# A helical minibinder against a PTS IIB subunit

The target is subunit IIB of a phosphotransferase system (PTS) sugar transporter from the Terrabacteria group of bacteria.

Target sequence: MNILLACSSGMSTSLVVKKMQEAAAKRNLECKIWAVAQDKVEEEMKKADVLLIGPQMRFLKQKFETMAKEIGINMDIIKPMDYGRCDGNAILDAAIDLIKE

The site on the target spans a serine-rich loop and adjoining helix (S8 to S12), A37 and Q38, a loop bearing P55, Q56, R58 and F59, and a largely nonpolar helical patch (P80, M81, Y83, G84).

Starting binder, 84 residues: SSPTDEALAVIIQVQELLEHGEEEAKNLRKVKDEDLKQIKNPELREILRKLVKIAKSGKLDRKEIEKLKKEAERIEKRIEKANQ

Predicted starting complex, target first:
Amino acid sequence: MNILLACSSGMSTSLVVKKMQEAAAKRNLECKIWAVAQDKVEEEMKKADVLLIGPQMRFLKQKFETMAKEIGINMDIIKPMDYGRCDGNAILDAAIDLIKE
Amino acid sequence: SSPTDEALAVIIQVQELLEHGEEEAKNLRKVKDEDLKQIKNPELREILRKLVKIAKSGKLDRKEIEKLKKEAERIEKRIEKANQ
Repeated sequence: MNILLACSSGMSTSLVVKKMQEAAAKRNLECKIWAVAQDKVEEEMKKADVLLIGPQMRFLKQKFETMAKEIGINMDIIKPMDYGRCDGNAILDAAIDLIKE
Repeated sequence: SSPTDEALAVIIQVQELLEHGEEEAKNLRKVKDEDLKQIKNPELREILRKLVKIAKSGKLDRKEIEKLKKEAERIEKRIEKANQ
């Protein structure tokens, strides 16, 4: 399964991606998890099964929700508490739940 | 979706500008007034409006940005207390 993360800056999201990759490995899940800056999301989401956006991009939810609907994938905002804690397990769970919807 | 999540999101946005400077300012300069309306709490919306104004000014005054962060933190605490 292909999980795309978006943030306004790439640095903070790198640790989240690493933690999610570690959580997926512990579960023996075959996942591609990567992050891109805001201006690359439209191109990259065509390769994704789900889009998660950083909480700092909350005011862009409607824009990305429209794009996601156009290509037939689900999206959501990463919960700020999970993002702040870099909780890879919780964010991976949220991504998997969105894929199954 | 929760009022607390909204406040925390604003705090994170202010912190991103402190940590990443011009890189984050470029993103904020793309923000339109209609985008800000997706923030339901008017005090938090005003904080974001001021942050966007700082980004557009070309002067990333850390003292002013830190003041906005403290203001957003106070609003978050008020929301948490109201939910108890």

All structures and binding changes described here are computed, and none is measured. Each design is built on the current lead, the best design so far, and compared with it. Residues belong to the binder unless assigned to the target.

## Helix 1 and its flanks

The design carrying E23A is predicted to match the starting binder. In helix 2, E23 only grazes target S9 and G10, and alanine keeps no steady contact, so the glutamate seems to contribute little in this pose. The swap is not kept.

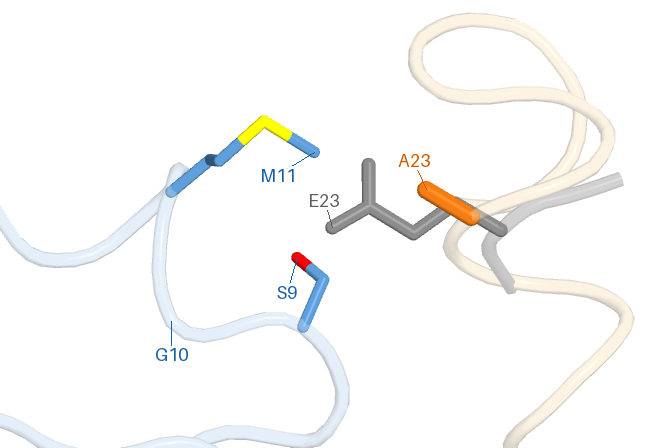
E23A beside target S9, G10 and M11, with the old side chain gray, the new one orange and target residues blue. The close-ups each come from a single predicted structure, whose polar contacts are dashed; only those that persist from model to model count as bonds in the text.

For V10A, the predicted effect is strongly beneficial. V10 in helix 1 has no steady target contact, and alanine just brushes target R58. Q13 gains a hydrogen bond to that arginine, while E6 loses its packing there and A9 leaves target P55. The smaller side chain may let the arginine settle against the helix. This design becomes the lead.

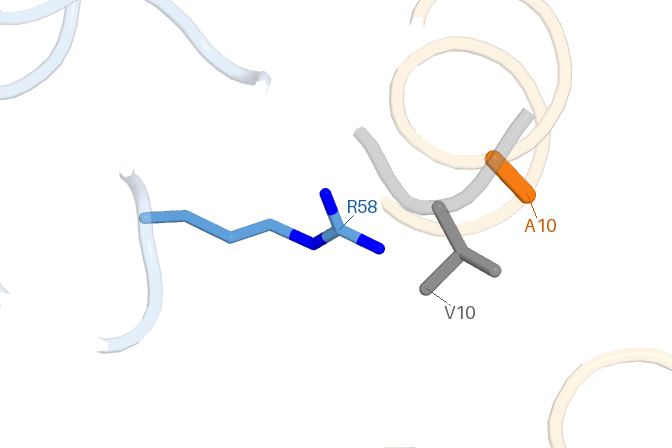
V10A beside target R58.

Swap in L48P and the modelled binding weakens. The helix 4 leucine grazes target R58, whereas proline makes no steady contact. Despite gains elsewhere, Q13 loses its bond to target R58 and L8 leaves target M81. Proline restricts the backbone and may shift the pose in this setting. L48 stays.

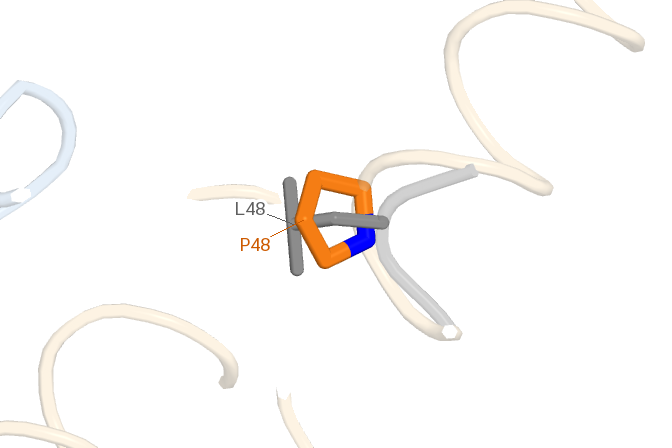
L48P, with the old binder laid onto the new pose and no target residue close enough to draw.

As a variant of the current lead, A9L is predicted to bind far more weakly. A9 in helix 1 rests against target R58. Leucine also reaches target P55, but Q13 loses its hydrogen bonds to target R58 and the target Q56 backbone. The added bulk probably props the helix away from these partners, and A9 stays.

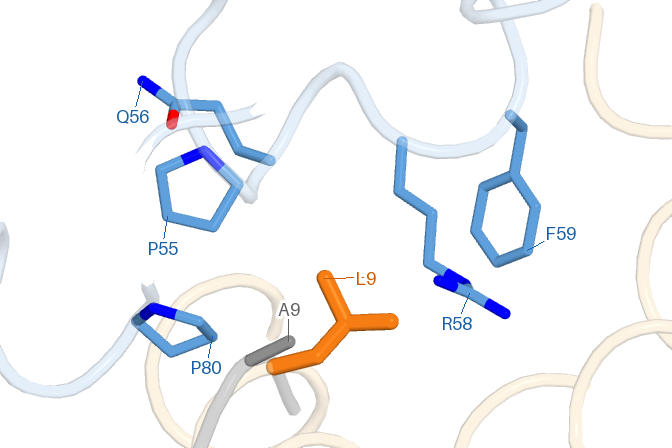
A9L among target P55, Q56, R58, F59 and P80.

The design carrying V14I matches the current lead in predicted binding. Neither side chain at this helix 1 position steadily touches the target, and a new hydrogen bond from E16 to target Y83 brings no evident benefit. V14 stays.

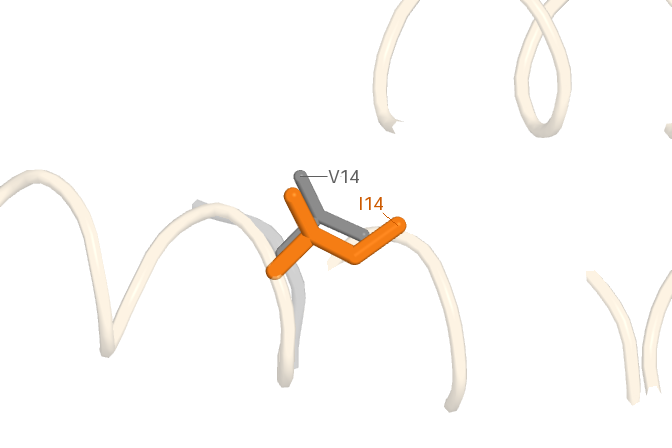
V14I, with no target residue close enough to draw.

## Around target F59

For I39V, the computed effect is negligible. Both branched side chains at this loop position lie against target F59, so the ring appears to be served equally well with one methyl group fewer. The lead is unchanged.

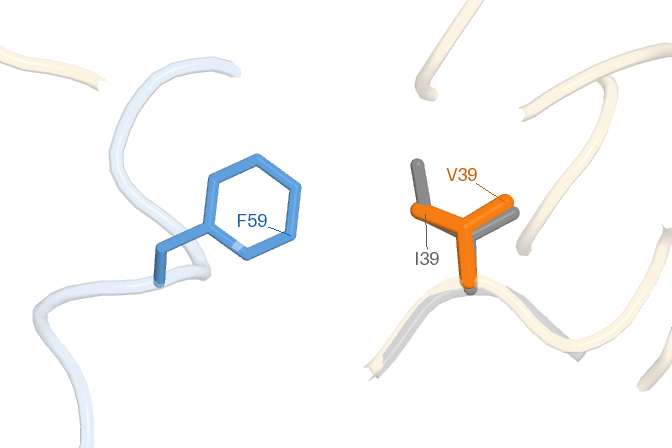
I39V beside target F59.

Swap in I39M and predicted binding falls sharply. Methionine gives up isoleucine's contact with target F59 and only skims target R58, while L8 loses target M81. A long, flexible chain seems to fit the ring less well than a compact, branched one. The swap is dropped.

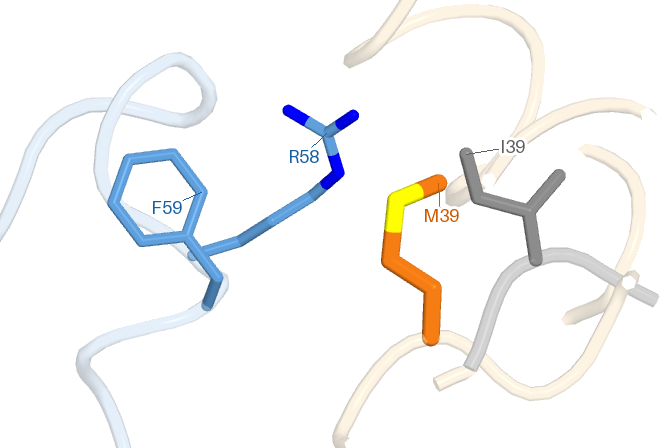
I39M near target R58 and F59.

As a variant of the current lead, D35A is expected to be a much weaker binder. D35 in helix 3 lies against target F59, and with alanine the complex has no reliable placement. That contact alone hardly explains so large a loss, although aspartate could also support the local fold. D35 stays.

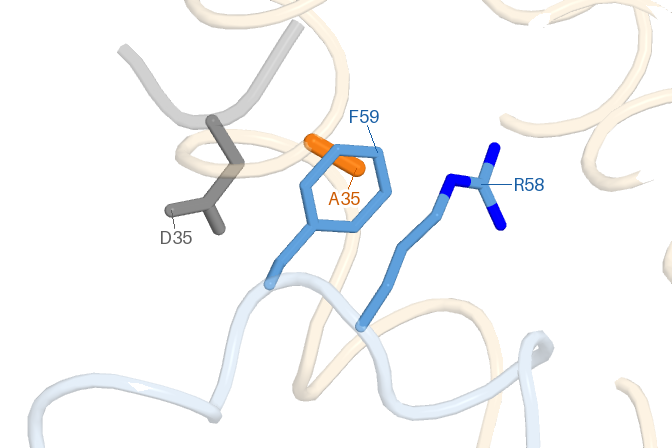
D35A near target R58 and F59, with the variant laid onto the earlier design's pose.

## Target R58 and the serine-rich loop

The design carrying A10I falls far below the current lead in predicted binding. Isoleucine loses alanine's light contact with target R58, and Q13 loses its bond to that residue. L8 and I39 also leave target M81 and F59, respectively. Since valine likewise trails alanine, position 10 appears to need a small side chain, and A10 stays.

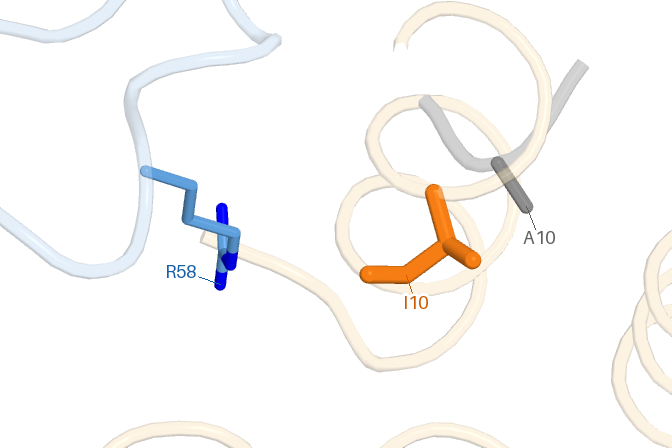
A10I beside target R58.

For H20V, L48P and K69L together, the predicted effect is beneficial. In helix 1, valine trades histidine's packing on target G10 for glancing contacts with target S8 to G10. P48 now meets target F59, while position 69 in helix 5 remains off the interface. E6 gains a salt bridge to target R58, and E16 replaces E24 in bonding to target S8. No swap can be credited individually, and the earlier loss with L48P alone suggests that context matters. All three enter the lead.

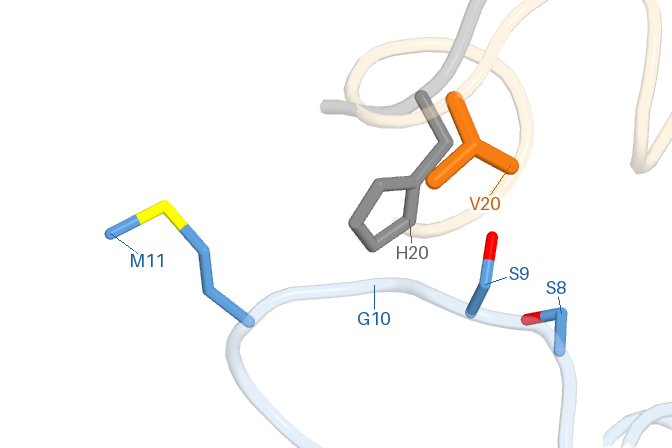
H20V beside target S8, S9, G10 and M11.

Swap in E6F and the modelled binding becomes far weaker. Phenylalanine in helix 1 still touches target R58 but cannot form glutamate's salt bridge. The pose shifts, with D5 leaving target P80 to pair with the arginine, L8 losing target M81, and Q13 losing its bond to the target Q56 backbone. The charge pair at position 6 probably helps align the helix, and E6 stays.

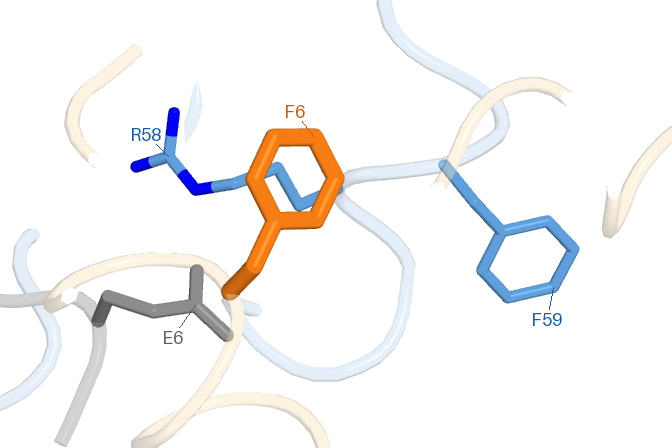
E6F near target R58 and F59.

As a variant of the current lead, Q13E is a weaker binder in the prediction. Glutamine in helix 1 hydrogen-bonds to target R58 and the target Q56 backbone. Glutamate forms a salt bridge with the arginine but loses the backbone bond, plausibly because it lacks the amide's hydrogen donor. Q13 stays.

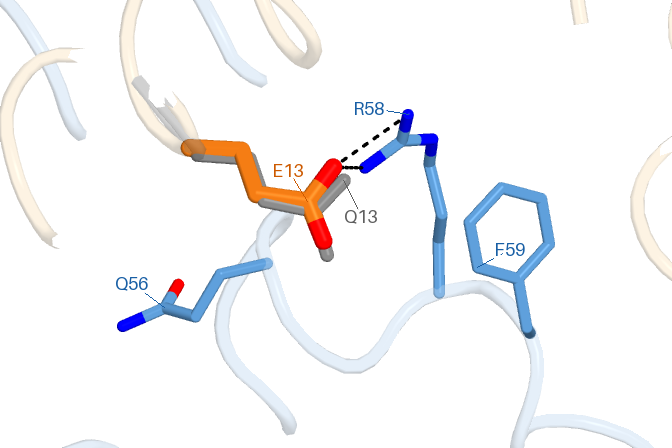
Q13E near target Q56, R58 and F59.

## Target F59 and its neighbors

The design carrying I39V, now on the updated background, is predicted to outperform the current lead. Valine preserves the contact with target F59. A9 gains packing on target P80 and N27 bonds to target Q38, while E16 loses packing on target S8. The same swap was neutral earlier, so the gain may reflect a small repositioning that the intervening swaps allow. This design becomes the lead.

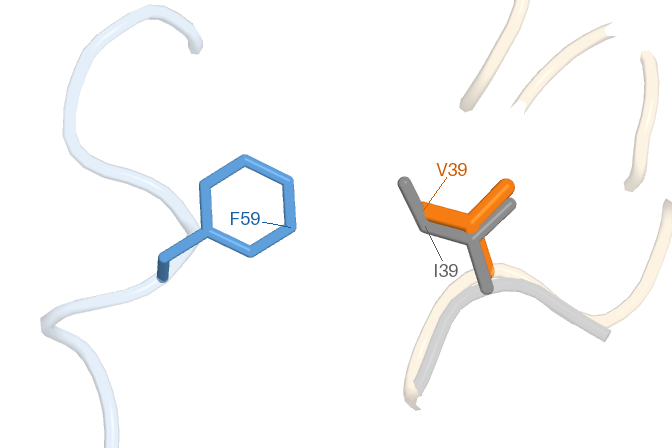
I39V beside target F59 in the updated background.

For L36I, the computed effect is inconsequential. Leucine and isoleucine in helix 3 both rest on target F59, suggesting that either nonpolar shape serves here. L36 stays.

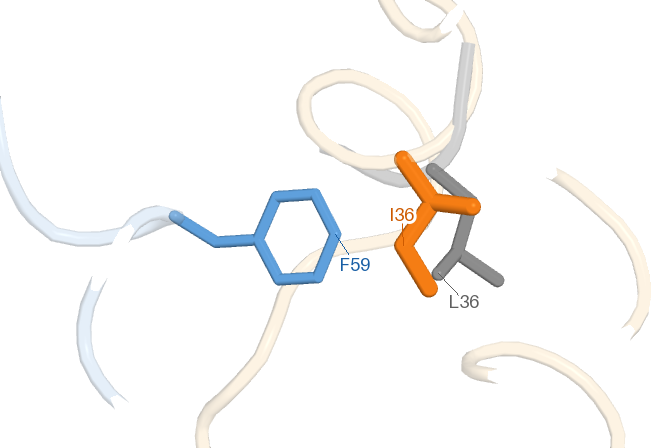
L36I beside target F59.

Swap in Q13L, K30R and D35H and predicted binding drops steeply, leaving no dependable pose. Leucine cannot make Q13's hydrogen bonds to target Q56 and R58, histidine replaces the aspartate against target F59, and arginine replaces a helix 2 lysine that grazes target Q38. Positions 13 and 35 are each sensitive alone, but the loss cannot be apportioned. None is kept.

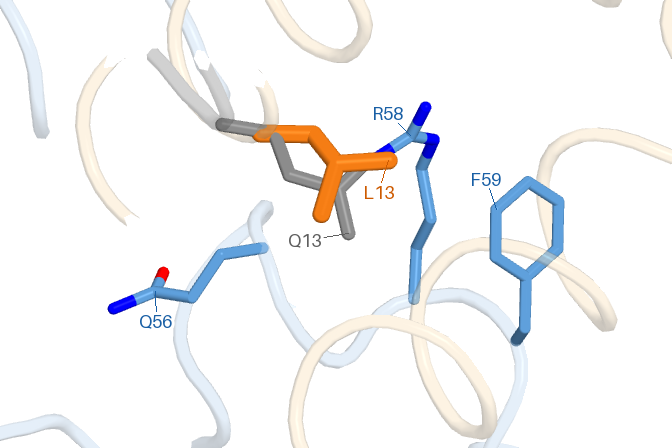
Q13L near target Q56, R58 and F59, with the variant laid onto the earlier design's pose.

## The rim of the site

As a variant of the current lead, the combination of L8Q, E24Y and P48I is expected to bind more weakly. Q8 in helix 1 keeps leucine's contact with target M81 and adds target P80. In helix 2, where E24 skims target Q56, tyrosine packs against target S8 and Q56 and bonds to the latter's backbone. I48 keeps proline's contact with target F59. However, E6 loses target R58 and Q13 loses its backbone bond to target Q56, which may outweigh the gains. No single swap can be blamed, and all are dropped.

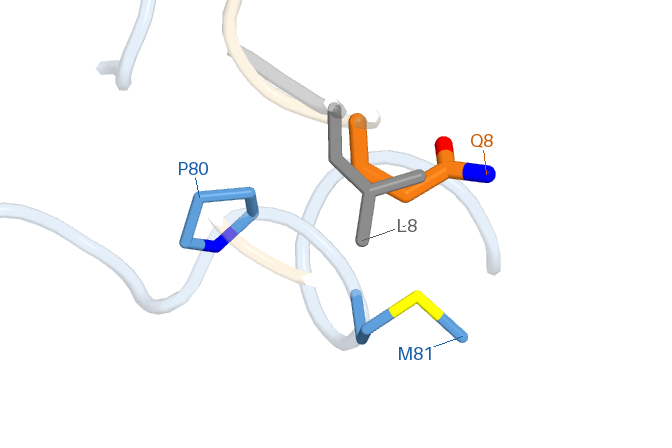
L8Q beside target P80 and M81.

The design carrying E23L falls far short of the current lead in predicted binding. E23 now packs against target S8 and hydrogen-bonds to the side chain and backbone of target S9, whereas leucine merely brushes both serines. E16 also loses its bond to target S8, and N27 its bond to target Q38. E23 was dispensable when it only grazed this loop, but appears important once engaged. It stays.

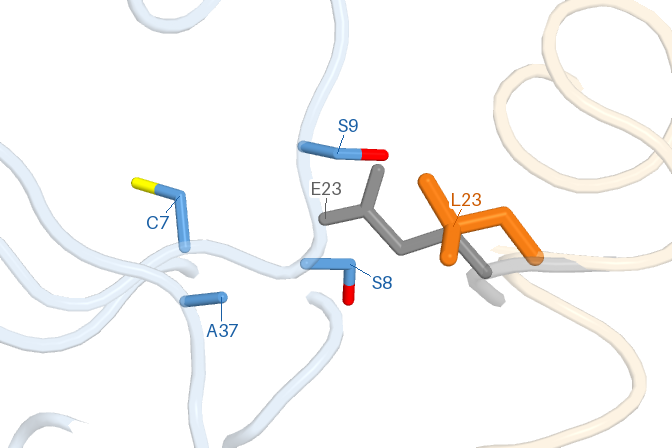
E23L near target C7, S8, S9 and A37.

## The assembled interface

The best design carries V10A, H20V, I39V, L48P and K69L. It has a confidently modelled interface and is predicted to bind far better than the starting binder.

Final binder: SSPTDEALAAIIQVQELLEVGEEEAKNLRKVKDEDLKQVKNPELREIPRKLVKIAKSGKLDRKEIEKLLKEAERIEKRIEKANQ

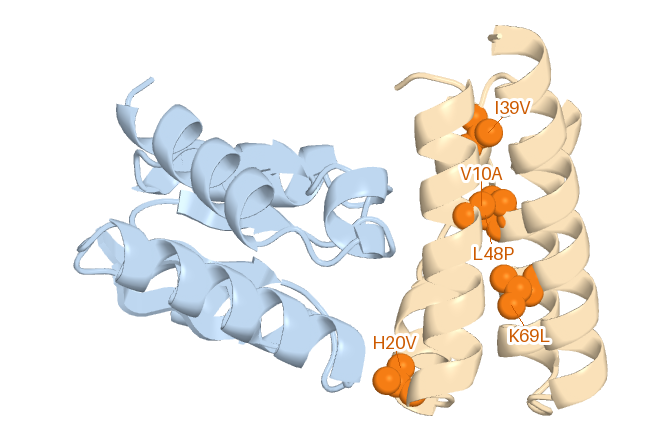
The final complex, with the target pale blue, the binder pale orange and side chains that differ from the start as orange spheres.

Around target Q56 and R58, the predictions favor an acidic residue at position 6, a glutamine amide at 13 and small side chains at 9 and 10. Target F59 is met by V31, D35, L36, V39 and P48, with aspartate preferred at 35, leucine or isoleucine at 36, and a compact, branched residue at 39.

In the final model, L8 and I12 cover the nonpolar patch around target P80, M81 and Y83, though neither is varied alone. E16, E19 and E23 supply hydrogen bonds along target S8 to S12, and N27 bonds to target Q38.

The predictions disfavor bulk at 9 or 10, methionine at 39, and nonpolar replacements for the engaged glutamates at 6 and 23. Added contacts generally do not pay when they cost Q13 its hydrogen bonds.